# Side-chain replacements in a minibinder against the Der KH-like domain

The target was the KH-like domain of the GTPase Der from Brucella suis biovar 1.

Target sequence: RRISTGRLNRWLEGVIAHQPPPAVSGRRLKVKYMTQVKTRPPGFVVSCSRPDAMPQSYVRYLINGLRETFDMPGVPIRLSLRTSD

Starting binder sequence: QRLSAEFDFLFRIYLRELLEDEGASDEEIDEAVNEYVRRVGGRIRDFDDLDALIEEYGEEILRRLRR

Computed backbone of the complex, before any changes:
């Protein structure tokens, strides 16, 4: 089952608004858009400004939110961060 | 920042992930990404376009690789 890109990005917008990623080296991390790239197991890509600077705790926060919101209990989820810059 | 450019980027990542799962070489992946750029690059305008393209290309590529 693939989650539509529209649903994912509406969810992501709400997550970022509620708790944005922390600033790193005095600059904010910009999270842009996401889509699901795999289904077995579910794999997602998120474009952002500085993927290497994103704290692992925030990545886990996103994965946990995905699992809860889209009802994937016990499912291994891969989330990749990439820059289009 | 252009929405179309971000959607092109996400689709390129989708292609890389799909082809890696099927065991494609780096050269085969680069060729498929280049074919996308020639064929449909810059034409993904919204999330629905991206979803439709992922569905269409996923089926096409799997057919080519598996027969």
């Amino acid at each position: 089952r693939r989650i539509s890109t529209g649903r994912l990005n509406r969810w992501l917008e709400g997550v970022i608004a509620h708790q944005p990623p922390p600033a790193v080296s005095g600059r904010r991390l910009k999270v842009k858009y996401m889509t699901q790239v795999k289904t077995r197991p579910p794999g997602f890509v998120v474009s952002c400004s500085r993927p290497d600077a994103m704290p692992q705790s925030y990545v886990r926060y996103l994965i946990n939110g995905l699992r809860e919101t889209f009802d994937m209990p016990g499912v291994p989820i891969r989330l990749s961060l990439r820059t289009s810059d | 920042q252009r929405l179309s450019a971000e959607f092109d980027f996400l689709f390129r990542i989708y292609l890389r992930e799909l082809l890696e799962d099927e065991g494609a070489s780096d050269e085969e992946i680069d060729e498929a990404v280049n074919e996308y750029v020639r064929r449909v690059g810059g034409r993904i305008r919204d999330f629905d376009d991206l979803d439709a393209l992922i569905e269409e290309y996923g089926e096409e590529i799997l057919r080519r690789l598996r027969r």

All structures and changes in binding described here came from computation, and none was measured.

## Mutant 1: I13E

With I13E, the binder was predicted to bind slightly more tightly than the starting design. The isoleucine, in helix 1, had rested against target V45. Glutamate kept that contact and added a salt bridge to target R82, while binder E17 lost its hold on target K38. That trade may explain why the gain was small. This mutant became the running best.

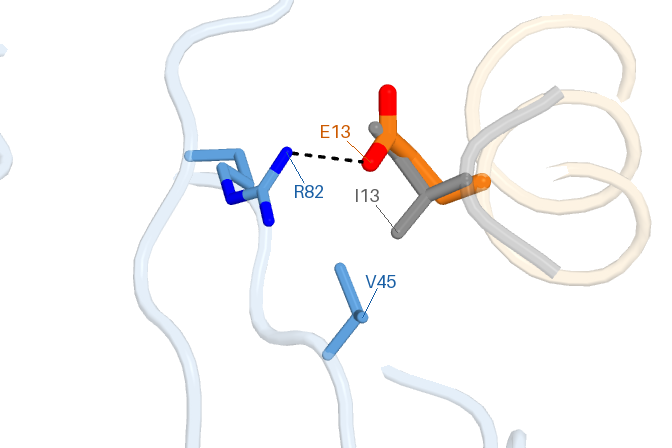
I13E beside target V45 and R82, with the old side chain in gray, the new one in orange and target residues in blue. Throughout, dashed lines are the polar contacts of just the one model drawn; the description keeps to bonds found in a majority of the models.

## Mutant 2: L10W and D51T

Far weaker binding was predicted for L10W with D51T, and both were dropped. Binder L10 in helix 1 had lain against target Y33, M34 and T35. Binder D51 in helix 3 had formed a salt bridge with target R2 and hydrogen bonds with the side chain and backbone of target T5. The mutant could not be placed reliably on the target. Tryptophan may have been too bulky, and threonine lacks aspartate's charge, but neither was tested alone.

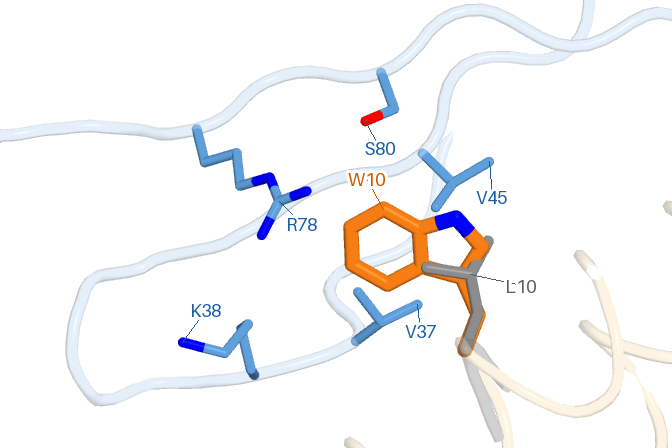
L10W with target V37, K38, V45, R78 and S80, the old binder laid onto the new pose.

## Mutant 3: L10V, D21K and I54A

The combination of L10V, D21K and I54A was predicted to bind far more weakly and was discarded. No dependable complex emerged, so only the old contacts offered clues. Lysine put a positive charge where binder D21 in helix 1 had paired with target K38. The other replacements shortened side chains that had met the target, L10 along the Y33 to T35 strand and I54 at R2. Both repulsion and lost packing were plausible causes.

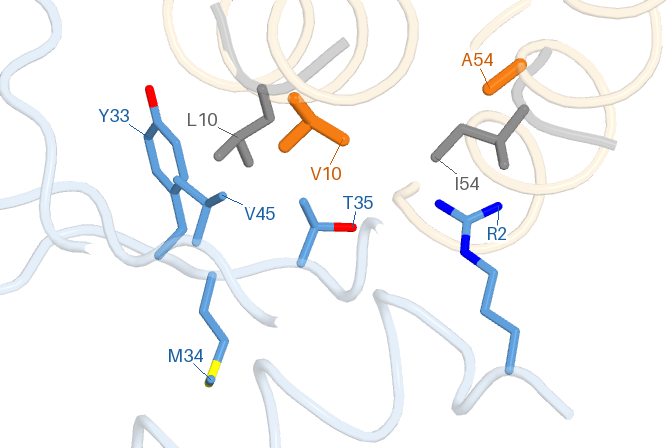
L10V and I54A with target R2, Y33, M34, T35 and V45.

## Mutant 4: D21E and I54M

Together, D21E and I54M gave tighter predicted binding and a new running best. The longer acid at binder position 21 kept the salt bridge to target K38 but no longer packed against it. In helix 3, methionine only grazed target R2, T5 and T35, whereas isoleucine had leaned on R2. These contacts did not explain the gain.

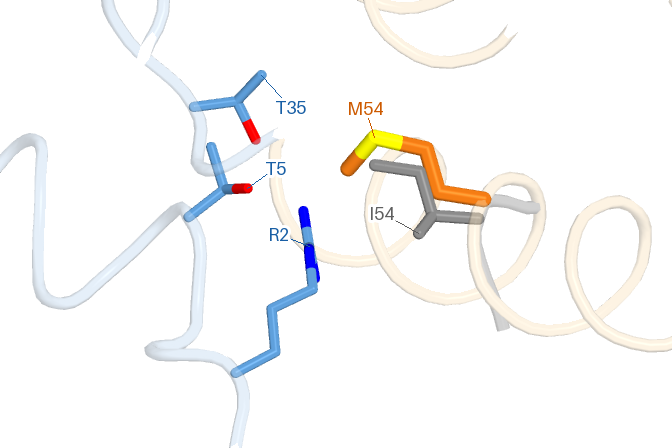
I54M with target R2, T5 and T35.

## Mutant 5: F9Q and L50N

A mutant carrying F9Q and L50N was predicted to bind far more weakly and was not kept. Binder F9 in helix 1 had nestled among target S47, R82, T83 and S84, while L50 in helix 3 had only brushed target T5. With polar amides at both positions, the binder's placement became uncertain. Losing the ring was a likely contributor, though L50 might also have supported the binder's own fold.

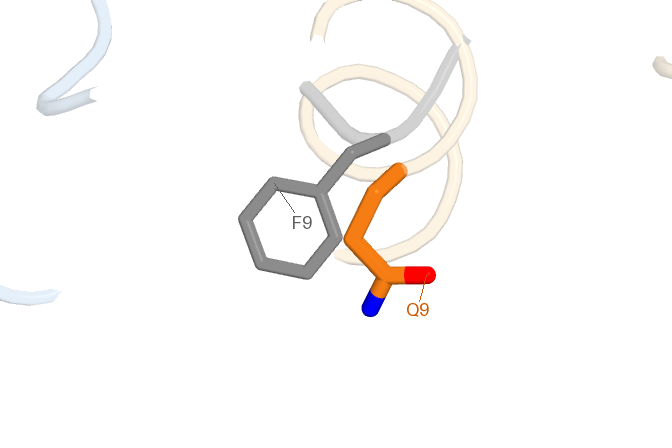
F9Q with the old binder laid onto the new pose and no target residue near enough to draw.

## Mutant 6: F47T and D51L

Predicted binding weakened sharply with F47T and D51L, so the running best stood. Both replacements fell in helix 3, where F47 had covered target T5, G6, N9 and Y33, and D51 had engaged target R2 and T5. There was no trustworthy new pose to inspect. Threonine offers much less surface than a ring, and a leucine side chain can form neither salt bridges nor hydrogen bonds, so this helix probably lost much of its grip.

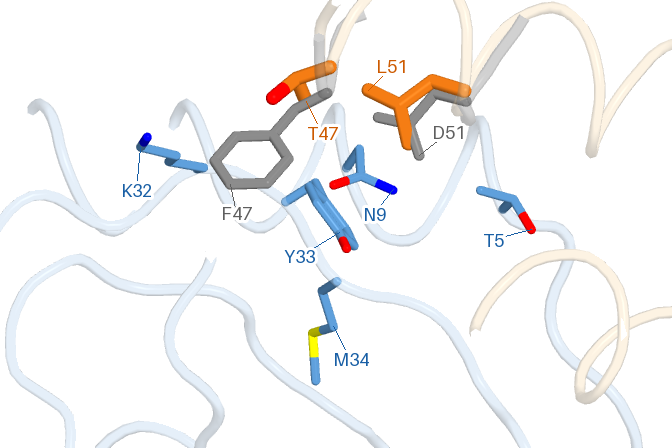
D51L and F47T with target T5, N9, K32, Y33 and M34, the old binder laid onto the new pose.

## Mutant 7: E6K, A52R and G58A

With E6K, A52R and G58A, the binder was predicted to bind about as tightly as the running best, which stayed in place. Lysine at position 6 in helix 1 still touched target Y33, but gave up glutamate's salt bridge to target K32 and hydrogen bonds to target S47 and S84. Target Y33 also gained contact with binder F9 and lost it with L3 and F47. Positions 52 and 58 in helix 3 had no lasting target contact before or after. The polar contacts of E6 thus seemed dispensable, unless the other changes offset their loss.

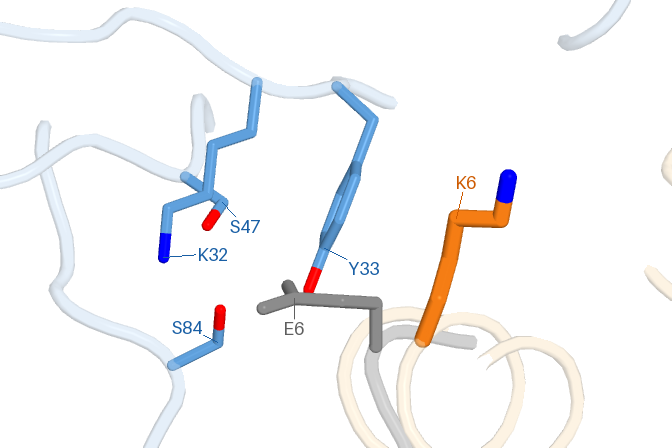
E6K with target K32, Y33, S47 and S84.

## Mutant 8: F47Y

On its own, F47Y led to weaker predicted binding and was set aside. Tyrosine lay against target T5, G6, N9 and Y33, just as phenylalanine had, so the local contacts did not account for the loss. Elsewhere, the binder's own R2 came close to target K30 and K32, a meeting of positive charges that may have contributed.

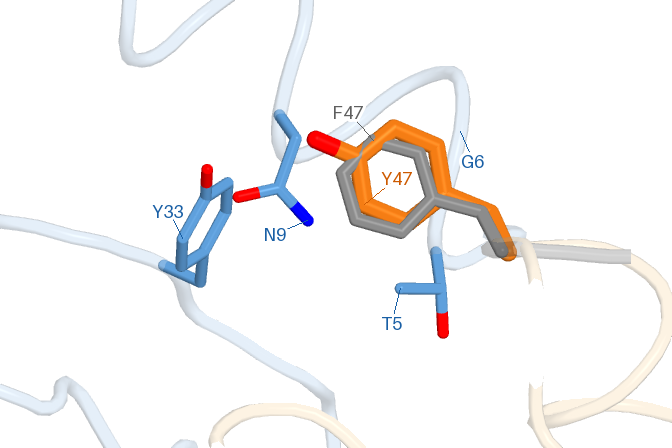
F47Y with target T5, G6, N9 and Y33.

## Mutant 9: F9Y, E17L and E21W

The helix 1 replacements F9Y, E17L and E21W probably weakened predicted binding and were not carried forward. Binder Y9 gained a hydrogen bond to the backbone of target T83 but lost contact with S47. Binder L17 gave up a salt bridge to target R78 and touched V37, V45 and S80. Binder W21 traded the salt bridge to target K38 for packing against V37, K38, G43 and R78. The bridge from binder D51 to target R2 also disappeared. The added nonpolar contact apparently did not repay these losses.

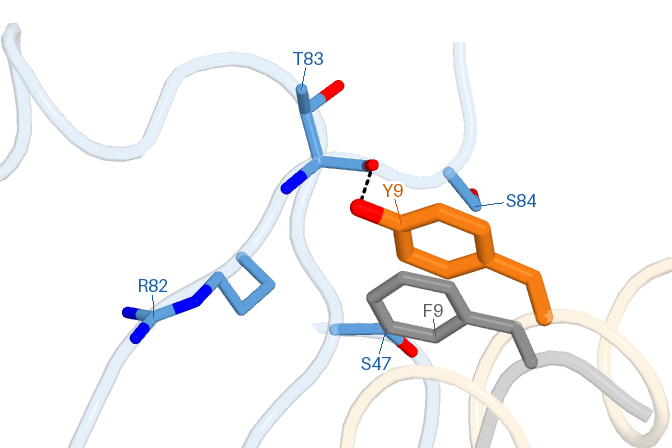
F9Y with target S47, R82, T83 and S84.

## Mutant 10: E6T, F9N and Y14Q

Combining E6T, F9N and Y14Q produced a mutant predicted to bind far more weakly, and it was rejected. It had no well-defined position on the target. Besides the charge of E6, helix 1 lost the F9 ring beside target R82 and the Y14 ring against target V37. Since mutant 7 had tolerated losing E6, the missing rings were the likelier cause.

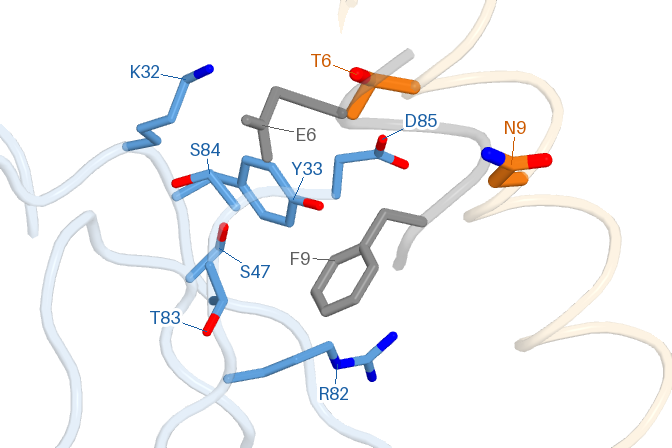
E6T and F9N with target K32, Y33, S47 and R82 through D85.

## Mutant 11: F9Y

F9Y alone was predicted to make binding far weaker, leaving the running best unchanged. As in mutant 9, tyrosine formed a hydrogen bond to the backbone of target T83 and lost contact with S47. Over in helix 3, binder D51 lost its salt bridge to target R2 and its packing against T5. Accommodating the hydroxyl may have shifted the binder enough to disturb that separate patch. The milder result in mutant 9 suggested that its other replacements had partly compensated.

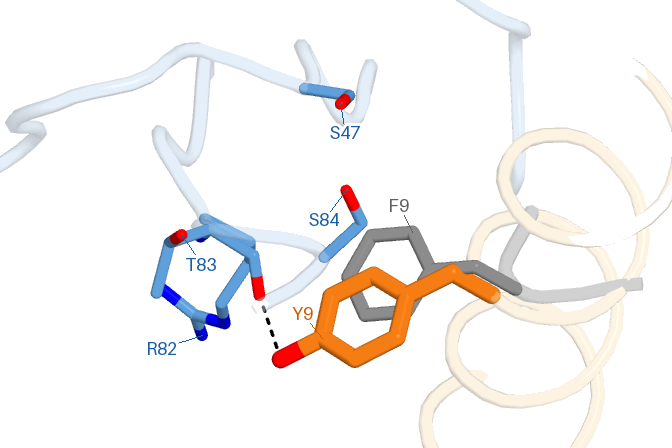
F9Y among target S47, R82, T83 and S84.

## Mutant 12: M54Q

The M54Q mutant was predicted to bind more weakly, so methionine stayed. Glutamine made hydrogen bonds to target R2 and T35, which methionine had only skimmed, and the contacts alone would have suggested a gain. A polar group must shed water to enter an interface, however, and the new bonds may not have covered that cost.

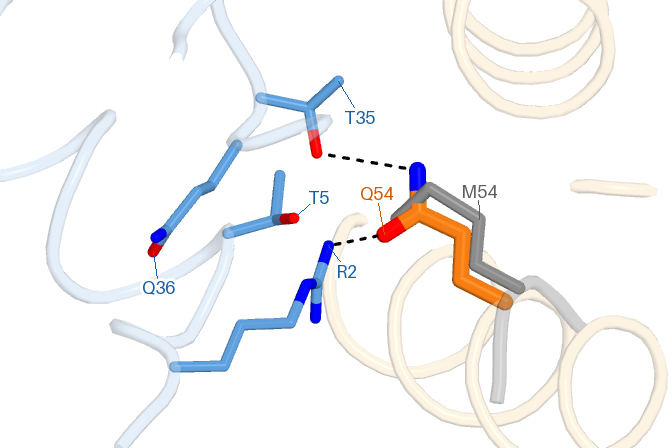
M54Q with target R2, T5, T35 and Q36.

## Mutant 13: F9Y, L10T and F47Q

For F9Y, L10T and F47Q together, the prediction was far weaker binding, and none was retained. The modelled complex was too uncertain to read. F9Y had already been costly alone. The other replacements put polar side chains where binder L10 had met target Y33, M34 and T35 and where F47 had covered the target helix around G6, possibly adding to the damage.

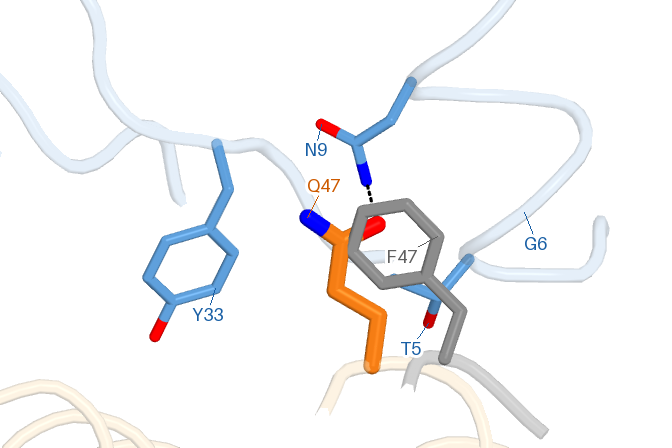
F47Q with target T5, G6, N9 and Y33.

## Mutant 14: E17V, F47Y and G58A

The mutant with E17V, F47Y and G58A was predicted to bind more tightly and became the running best. Valine at binder position 17 gave up the salt bridge to target R78 and sat against V37 and K38. Binder Y47 kept target T5, G6 and N9 but left Y33, and A58 made no lasting target contact. Meanwhile, binder F9 gained target Y33 and V45, and E6 lost its links to target K32 and S47.

F47Y had been unfavorable alone, and G58A had been part of a neutral mutant. A small nonpolar residue beside target V37 was therefore an appealing explanation, but E17V was never isolated, and the gain may have needed the combination.

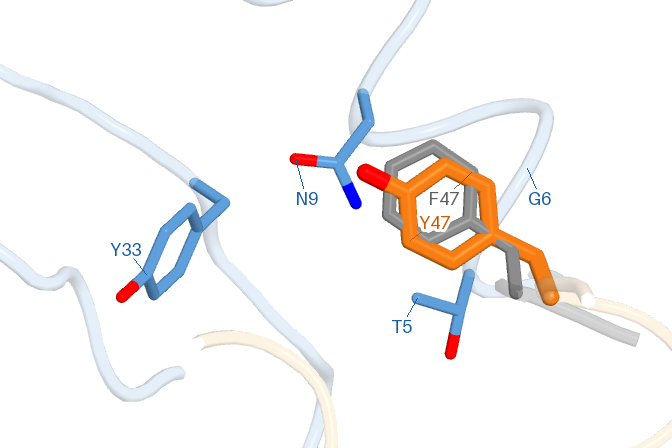
F47Y beside target T5, G6, N9 and Y33.

## Mutant 15: E13I, Y14V and Y47H

Much weaker binding was predicted after E13I, Y14V and Y47H, and all three were dropped. No reliable binding arrangement was found. Restoring isoleucine at binder position 13 removed the charge that had paired with target R82, valine shortened the side chain reaching target V37, and histidine offered a smaller ring to target T5, G6 and N9. Any of these could have contributed.

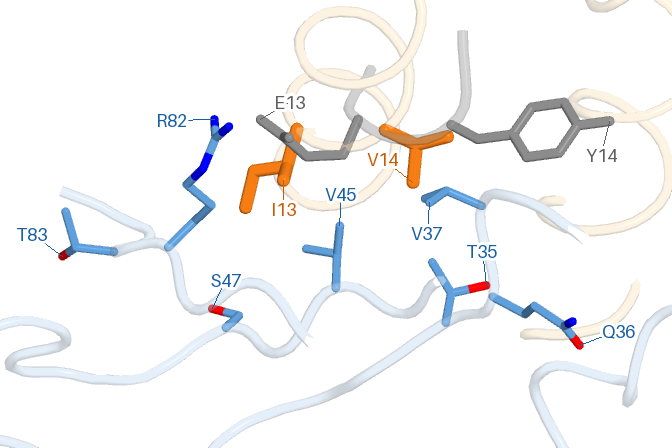
E13I and Y14V with target residues including V37, V45 and R82.

## Mutant 16: E6K and F11L

Pairing E6K with F11L tightened predicted binding, and both joined the running best. By this stage binder E6 only rested against target Y33, and lysine did the same, so no salt bridge was sacrificed. Position 11 in helix 1 had no persistent target contact with either side chain. Binder E13 lost its packing against target R82 but kept the salt bridge. The contacts left the gain unexplained, and an effect of F11L within the binder was only a possibility.

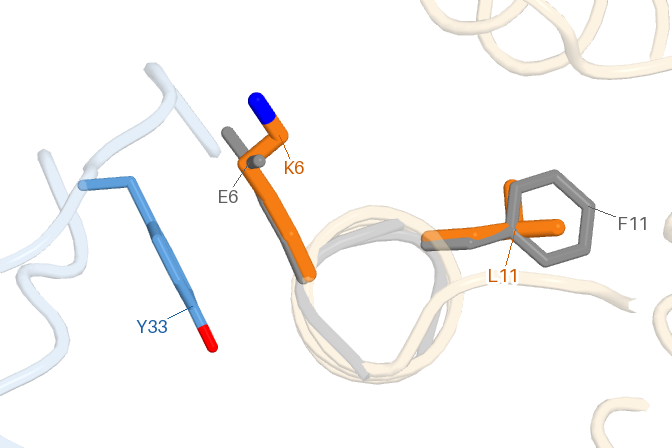
E6K and F11L with target Y33.

## Mutant 17: A5Y and Y47E

With A5Y and Y47E, the binder was predicted to bind far more weakly, and the pair was discarded. Tyrosine at position 5 in helix 1 made only glancing contact with target Y33 and D85. Binder E47 still touched target T5 and G6 and formed a hydrogen bond to N9, but D51 lost its packing against target T5. A new salt bridge from binder E55 to target R1 did not rescue the mutant. A flexible acid was probably a poor substitute for the ring, though A5Y could have shared the blame.

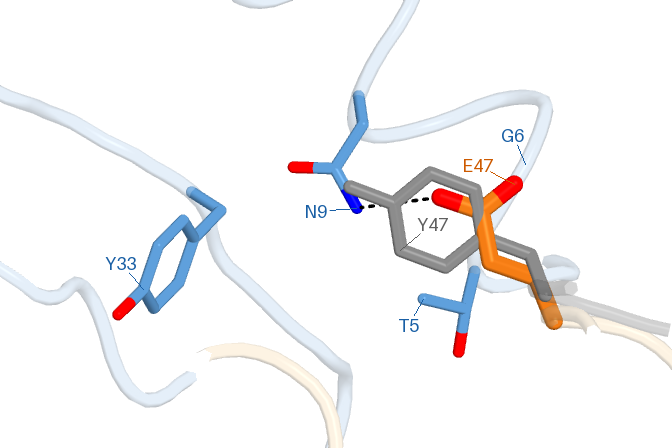
Y47E with target T5, G6, N9 and Y33.

## Mutant 18: E20R, E21D and A32L

Slightly tighter binding was predicted for E20R, E21D and A32L, and all three were kept. Binder position 21 returned to aspartate, preserving the salt bridge to target K38 while losing the packing against it. Neither position 20 in helix 1 nor position 32 in helix 2 held a steady contact with the target, before or after. The interface offered no clear reason for the small gain.

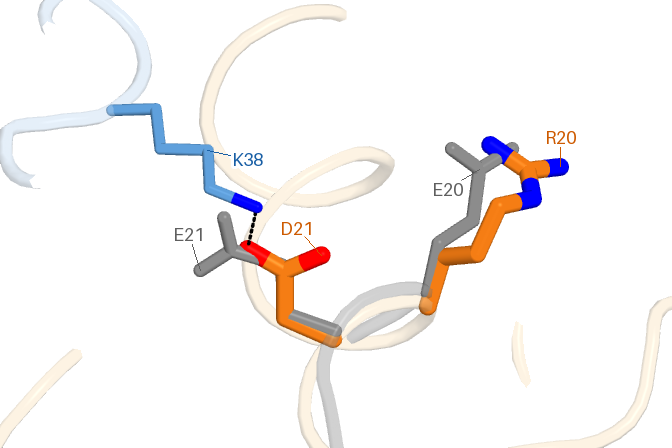
E21D and E20R with target K38.

## The overall best design

Mutant 18 was the overall best. It was predicted to bind far more tightly than the starting design, with a confidently modelled interface. Relative to the start, it carried E6K, F11L, I13E, E17V, E20R, A32L, F47Y, I54M and G58A.

Final binder sequence: QRLSAKFDFLLREYLRVLLRDEGASDEEIDELVNEYVRRVGGRIRDYDDLDALMEEYAEEILRRLRR

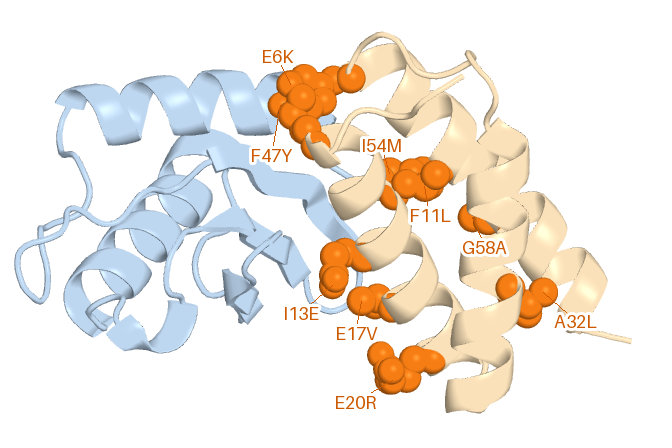
The whole final complex, with the target in pale blue, the binder in pale orange and side chains that differ from the start as orange spheres.

## What this target wanted from a binder

Along helix 1, the predictions favored nonpolar packing against the target's strands. Phenylalanine at binder position 9 met target Y33, V45, S47, R82 and S84, leucine at 10 lay along target Y33 to T35, and tyrosine at 14 and valine at 17 covered target V37. Acids completed this face, with glutamate at 13 pairing with target R82 and either aspartate or glutamate at 21 pairing with target K38. Position 6 accepted glutamate or lysine against target Y33.

On helix 3, the predictions favored a six-membered aromatic ring at position 47 over target T5, G6 and N9, with tyrosine succeeding only alongside other replacements. They also favored aspartate at 51 to engage target R2 and T5, and methionine over glutamine at 54.

The clearest things to avoid were tyrosine at binder position 9 and glutamine at 54, each of which added hydrogen bonding yet weakened predicted binding. Mutants that resized L10, removed the ring at 9, 14 or 47, or took the acid from 13, 21 or 51 also fared poorly, although that evidence came from combined replacements.